The site on this DUF386 domain-containing protein posed a mixed chemical problem: glutamates and lysines lay among amides and hydrophobic side chains, so a binder had to cover greasy surface without stranding polar groups away from water. All structures and binding outcomes here were computed, and none was measured.

Target: MIVGKLKDIGLYKGLSKNLDKAIDSILKEEYKKGNVGKNEIDGEKVFFNVQEIEATKDVEEALFETHKKYIDIQIVIDGVENYGVLLSDEGLEVAEPFNYENDFGLFKKSPETIFTLCPEDFIIFFTDEPHMPCLKVNEKKSIKKVVYKIEK

Starting nanobody: QVQLQESGGGLVQAGGSLRLSCAASGGTFRIFAMGWFRQAPGKEREFVAASDLYSGAIYYADSVRGRFTISRDNAKNTVYLEMNSLKPEDTAVYYCAASNYYKDVMMEEEDFAFWGQGTQVTVSS

Predicted complex (target, then binder):
């Protein structure tokens, strides 16, 4: 997991070729010009999803998610978003079994740490790192966000 | 087994409005998304709008963005499609769809496991 300012994301180049492509796309601000839904950078290897979230949610209604195929880079374009994170995968109660076709599993757990993301911030979640997105900051609000998906 | 019941279709003049509803019943597990597809005569079924009930994400086809609004009532397991500024090219059978699994973007026909019978919308010029 890496948290930082978007202007500094170039410091994390050199981890993989696919991650470098996503970082280059972010530095060019391509995520600001995407259509809602999937936007390809390099087919299924590197793409970003633009999402319009109607309302952020309370921690009590949220679940942890994991991925096994794709690394996530999470960016808020409009609004603010809280993220629940865990450093350990211990004590996770399975809520939905992992779906390899969709690269997604859900777990029930209270977050140990919460990060607040603003439009100038990013967070990278590597494969197998549990994260709880779309949490409210103070009150439920709509947000616009981007998730880069990077095949590891 | 989840069953989907559409209602609210009909005949309307161009520039008019309709509201579709779709109620889900009989489901055993969590519904992650509900949405609308449409099929005009001689065409393939196409995506219209979807609501991701887990993340809160909302999706629209470009052809309906700004004219159609999807909304939901989670207590009733019901999704609505408010259709405004209707055009003759909006004439189609409108299908409600639901998914019992999550995917990051729910805009493709194969993303949805359950389908309603469809309701006819006819927009006269």
């Amino acid at each position: 997991m890496i948290v930082g300012k978007l202007k500094d994301i170039g410091l994390y180049k050199g981890l993989s070729k696919n991650l470098d492509k996503a970082i280059d796309s972010i530095l060019k601000e391509e995520y600001k010009k995407g259509n809602v839904g999937k936007n390809e950078i390099d087919g299924e290897k590197v793409f970003f999803n633009v999402q319009e979230i109607e309302a952020t949610k309370d921690v009590e209604e949220a679940l942890f998610e994991t991925h096994k195929k794709y690394i996530d880079i999470q960016i808020v374009i409009d609004g603010v978003e809280n993220y629940g994170v865990l450093l350990s995968d211990e004590g996770l109660e399975v809520a939905e079994p992992f779906n390899y076709e969709n690269d997604f599993g859900l777990f029930k757990k209270s977050p140990e740490t919460i990060f607040t993301l603003c439009p100038e911030d990013f967070i990278i979640f590597f494969t197998d790192e549990p994260h709880m997105p779309c949490l409210k900051v103070n009150e439920k609000k709509s947000i616009k966000k981007v998730v880069y998906k990077i095949e590891k | 087994q989840v069953q989907l019941q559409e209602s609210g279709g009909g005949l309307v003049q161009a520039g008019g409005s309709l509201r579709l509803s779709c109620a889900a019943s009989g489901g055993t597990f969590r519904i992650f998304a509900m949405g609308w597809f449409r099929q005009a005569p001689g065409k393939e079924r196409e995506f219209v709008a979807a609501s991701d009930l887990y993340s809160g994400a909302i999706y629209y086809a470009d052809s309906v963005r700004g004219r159609f609004t999807i909304s939901r009532d989670n207590a009733k397991n019901t999704v609505y499609l408010e259709m405004n500024s209707l055009k003759p090219e909006d004439t189609a059978v409108y299908y409600c769809a639901a998914s019992n699994y999550y995917k990051d973007v729910m805009m493709e026909e194969e993303d949805f496991a359950f389908w309603g019978q469809g309701t006819q919308v006819t927009v006269s010029s």

Numbering ran sequentially along each chain, not by an antibody scheme. Residues belong to the binder unless marked as the target's. Each step was compared with the working design, the best so far.

## Step 1: positions 32 and 102

Arginine went in place of Phe32, which lay against target Glu96 and Leu106, and alanine in place of Tyr102, which touched target Phe104. The complex was predicted to form about as readily, and neither was kept. Arg32 paired with target Glu96, while Ala102 retained its contact and added a backbone hydrogen bond to target Asn102, perhaps offsetting the lost rings.

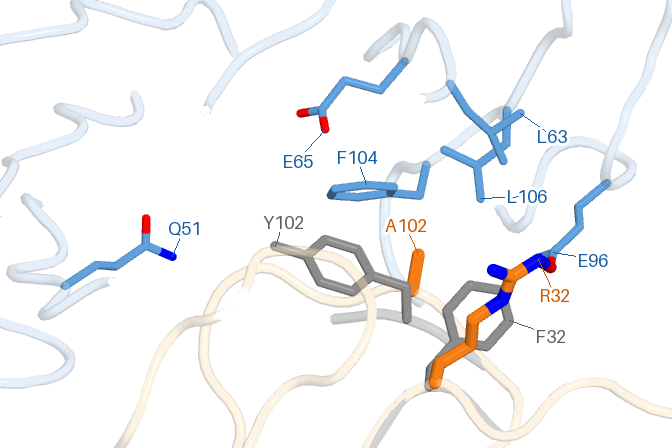
Arg32 and Ala102 near target Glu96, Phe104 and Leu106, with old side chains gray, new ones orange and target residues blue. The close-ups each come from a single predicted structure, whose polar contacts are dashed; the description keeps to bonds found in a majority of the models.

## Step 2: positions 30, 59 and 104

Methionine went in place of the peripheral Arg30, and leucine in place of both Tyr59 and Asp104. Those two had hydrogen-bonded to target Gln51, and Asp104 had paired with target Lys149. The computed effect was strongly unfavorable. No reliable bound arrangement emerged, so lost polar pairing remained only a possible cause.

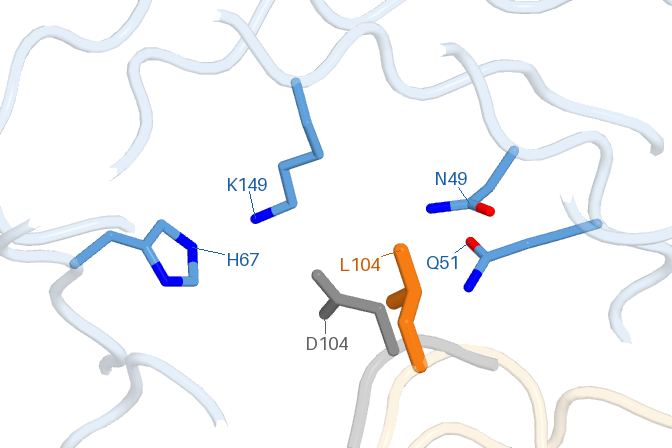
Leucine in place of Asp104, near target Gln51 and Lys149.

## Step 3: positions 32, 59 and 102

Serine went in place of Phe32, aspartate in place of Tyr59 and histidine in place of Tyr102, whose respective partners included target Glu96, Gln51 and Phe104. The modelled variant associated far less readily. His102 held its contact, but Ser32 found no lasting partner and Asp59 missed the hydrogen bond to target Gln51. Either loss could have contributed.

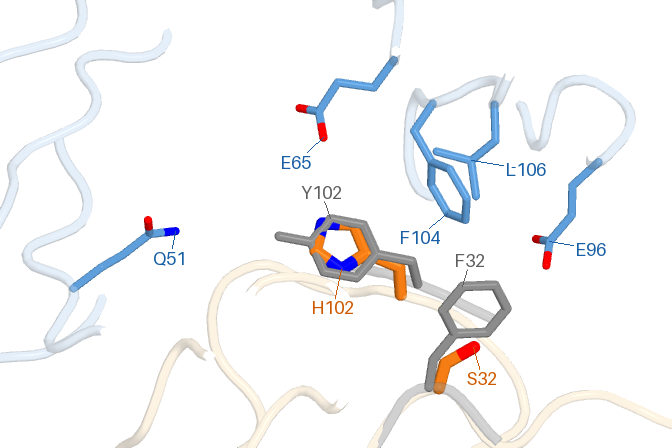
Ser32 and His102 near target Glu96, Phe104 and Leu106.

## Step 4: positions 54 and 103

Arginine went in place of both Tyr54, which touched target Lys57, Leu63 and Leu106, and Lys103, which rested on target Asn102. With both installed, the binder was predicted to underperform the working design. Arg54 formed a salt bridge to target Glu65 but left both leucines, and Arg103 only grazed the surface. The new charge pair apparently did not repay the lost packing.

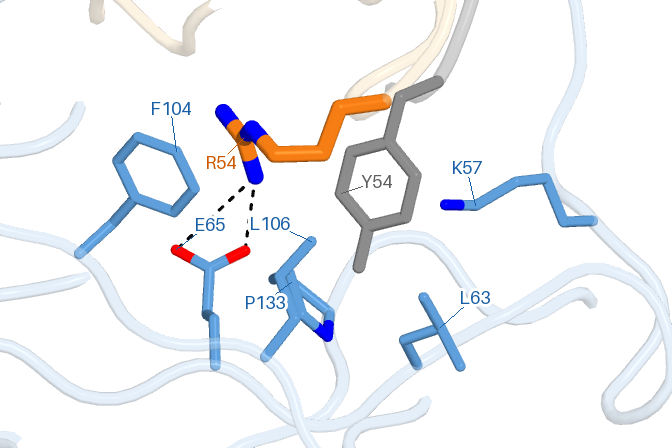
Arginine in place of Tyr54, near target Leu63, Glu65 and Leu106.

## Step 5: positions 55 and 105

Aspartate went in place of the scarcely engaged Ser55, and phenylalanine in place of Val105, which sat against target Gly37 and Asn49. The prediction classed the pair as affinity-reducing. Asp55 paired with target Lys57 but approached target Glu65, while Phe105 traded target Gly37 for target Lys38. Repulsion between carboxylates or the added bulk may have been responsible.

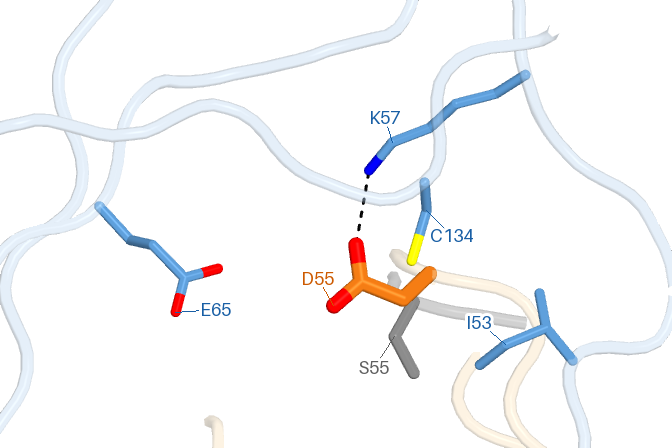
Aspartate in place of Ser55, near target Lys57, Glu65 and Cys134.

## Step 6: position 103

Arginine in place of Lys103, beside target Asn102, was tried alone. Were it adopted, the target was expected to be held about equally tightly, so the starting design stood. Arg103 hydrogen-bonded to that asparagine, seemingly an even exchange, which pointed to Arg54 as the likelier liability in step 4.

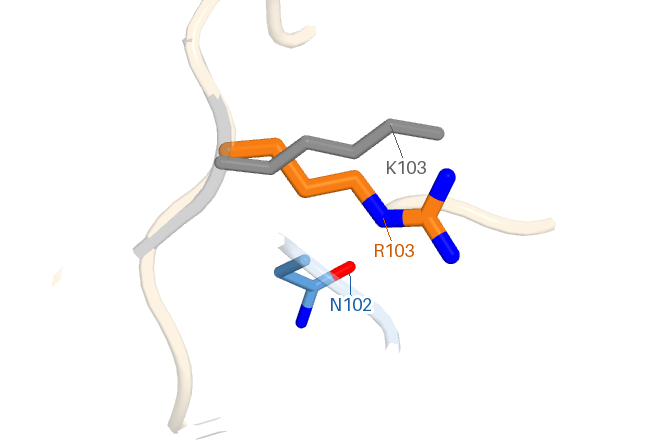
Arginine in place of Lys103, beside target Asn102.

## Step 7: positions 56 and 101

Arginine went in place of Gly56, bonded backbone to backbone with target Glu54, and glutamine in place of Tyr101, which leaned on target Asn102. The complex was predicted to form more readily, and both entered the working design. Arg56 preserved the backbone bond, lay along target Ala55 and Lys57, and paired with target Glu61. Gln101 hydrogen-bonded to target Asn102. Either replacement could have supplied the gain.

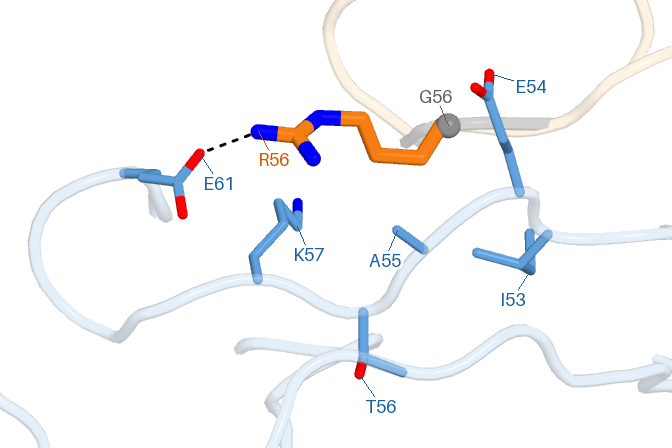
Arginine in place of Gly56, near target Glu54, Lys57 and Glu61.

## Step 8: positions 54 and 102

Arginine went in place of Tyr54, still against target Leu63 and Leu106, and serine in place of Tyr102, which met target Asn102 and Phe104. The computed effect was roughly neutral, and neither was retained. Arg54 again paired with target Glu65, but now also covered target Phe104 and Leu106, which may explain why it was tolerated here. Ser102 still reached target Phe104.

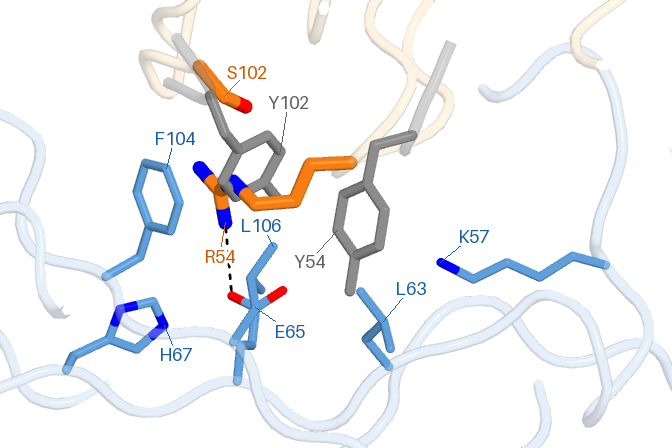
Arg54 and Ser102 near target Glu65, Phe104 and Leu106.

## Step 9: position 32

Tyrosine went in place of Phe32, which now rested only on target Glu96. With this replacement, the modelled binder appeared to match the working design, which stayed unchanged. Tyr32 added a hydrogen bond to that glutamate, perhaps worth little more than the bonds to water it displaced.

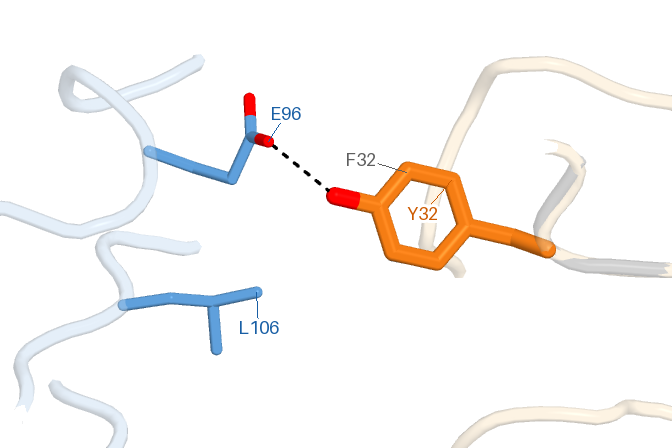
Tyrosine in place of Phe32, near target Glu96 and Leu106.

## Step 10: positions 54, 55 and 58

Alanine went in place of Tyr54, the partner of target Leu63 and Leu106; histidine in place of the marginal Ser55; and arginine in place of Ile58, which met target Glu52 and Glu54. The set was predicted to be affinity-reducing. His55 hydrogen-bonded to target Glu65 and Arg58 paired with target Glu54, but Ala54 hardly reached the target. Losing the tyrosine plausibly outweighed those additions.

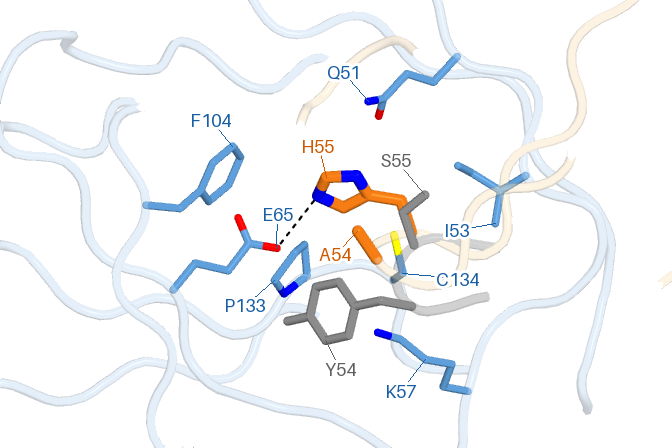
Ala54 and His55 near target Lys57, Glu65, Phe104 and Cys134.

## Step 11: positions 101 and 103

Phenylalanine went in place of Gln101 and arginine in place of Lys103, both neighbors of target Asn102. The predicted hold on the target was about as tight, and neither was adopted. Phe101 made only faint contact, whereas Arg103 bonded to target Glu101 and Asn102, so loss and gain may have cancelled.

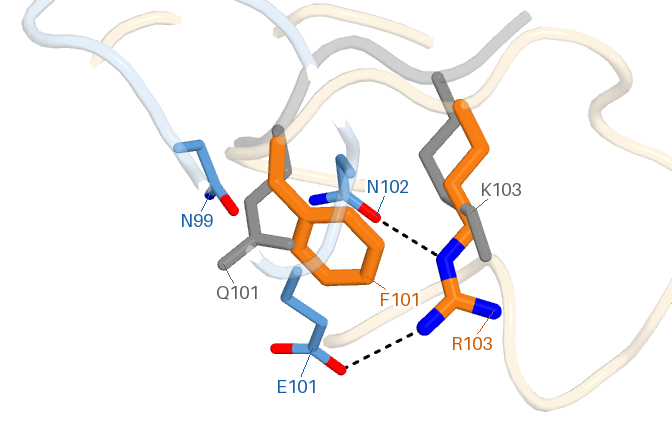
Phe101 and Arg103 near target Glu101 and Asn102.

## Step 12: positions 102 and 107

Lysine went in place of Tyr102, at target Asn102 and Phe104, and arginine in place of Met107, which brushed target Val36 and Gly37. The complex was expected to form about as readily, and the working design stood. Lys102 still lay on target Phe104, and Arg107 stayed peripheral. Asp104 lost its bonds to target Gln51 and Lys149; the contacts did not explain why this cost so little.

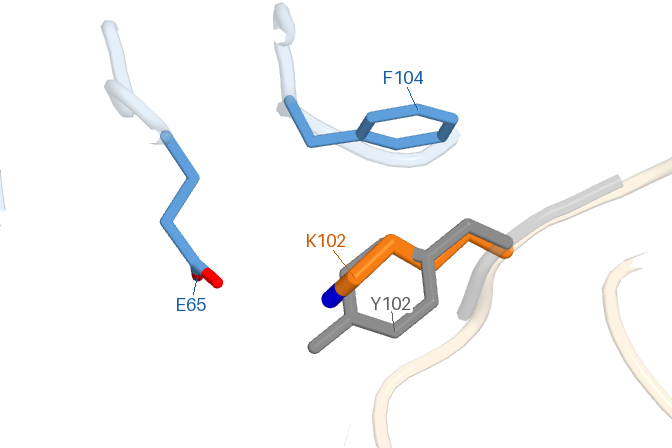
Lysine in place of Tyr102, near target Glu65 and Phe104.

## Step 13: position 32

Tryptophan went in place of Phe32, against target Glu96. The computed effect was favorable for binding, and Trp32 was carried forward. It spanned target Glu96 and Leu106, suggesting that a broader ring served this patch better than tyrosine's extra hydrogen bond had.

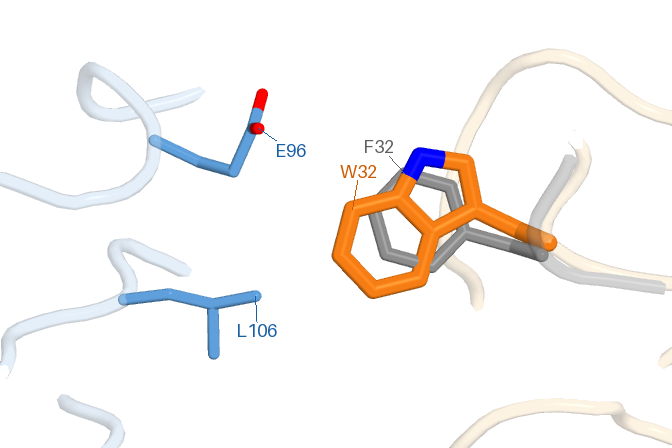
Tryptophan in place of Phe32, near target Glu96 and Leu106.

## Step 14: positions 56, 104 and 106

Threonine went in place of Arg56, which paired with target Glu61 but sat near target Lys140. Glutamate went in place of Asp104, which paired with target Lys149 but sat near target Glu65. Phenylalanine went in place of Met106, which had no stable partner. The modelled variant associated more readily and became the working design.

Thr56 hydrogen-bonded to the backbone of target Glu54 and Ala55. The longer Glu104 kept the salt bridge and lay against target Phe104, Val147 and Lys149, while Phe106 remained unengaged. Closer fit and relief of like-charge repulsion may both have helped, though no replacement was isolated.

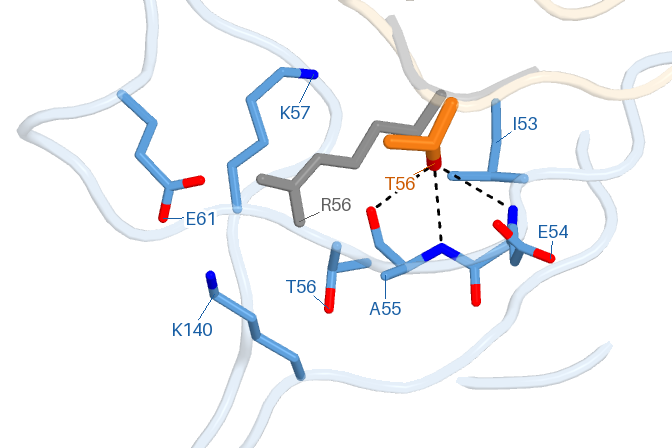
Threonine in place of Arg56, near target Glu54, Ala55, Glu61 and Lys140.

## Step 15: position 54

Lysine went in place of Tyr54, which nestled against target Lys57, Ala62 and Leu63 and hydrogen-bonded to that leucine's backbone. The binder was predicted to underperform the working design, so tyrosine stayed. Lys54 paired with target Glu65 and touched target Leu106, apparently too little to replace the ring's packing and hydroxyl bond.

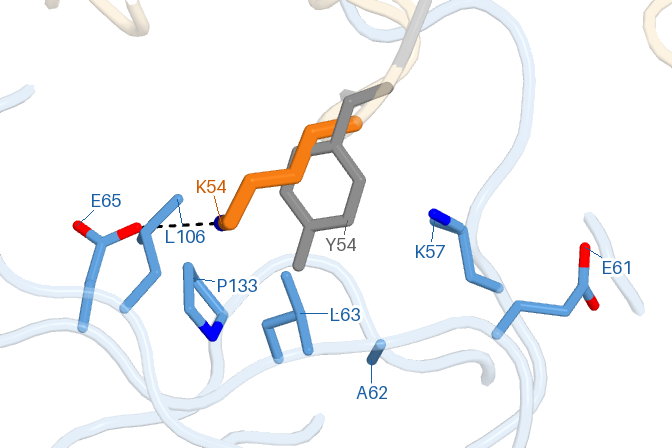
Lysine in place of Tyr54, near target Ala62, Leu63 and Glu65.

## What the predictions favored

The best design came from step 14. It carried Trp32, Thr56, Gln101, Glu104 and Phe106, and was predicted to bind far better than the start, through a confidently modelled interface.

Final nanobody: QVQLQESGGGLVQAGGSLRLSCAASGGTFRIWAMGWFRQAPGKEREFVAASDLYSTAIYYADSVRGRFTISRDNAKNTVYLEMNSLKPEDTAVYYCAASNQYKEVFMEEEDFAFWGQGTQVTVSS

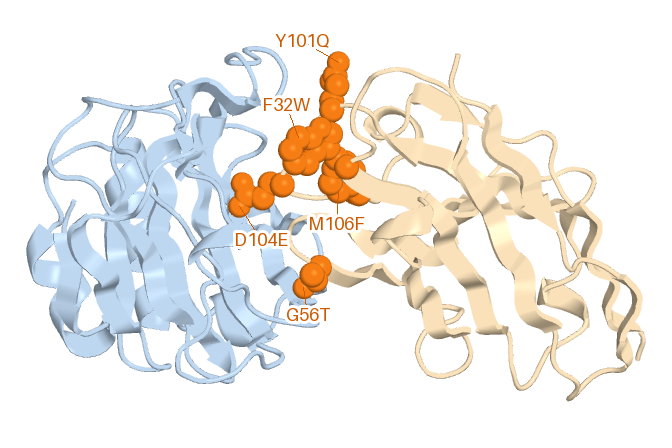
The final complex, with the target pale blue, the binder pale orange and side chains that differ from the start as orange spheres.

The predictions favored a broad aromatic ring at binder position 32, over target Glu96 and Leu106, and tyrosine at 54, beside target Leu63. Positions 56 and 58 supplied backbone bonds to target Glu54 and Glu52, which also paired with framework Arg72 and Arg65. Threonine at 56, glutamine at 101 and glutamate at 104 were favored, though only within combined replacements. Position 102 accepted varied side chains, and 103 took lysine or arginine.

The predictions argued against shrinking Tyr54 and, less certainly, against removing Tyr59 or placing serine at 32, aspartate at 55, leucine at 104 or phenylalanine at 105. New salt bridges were unreliable guides, and the favored designs combined close packing with well-placed hydrogen bonds.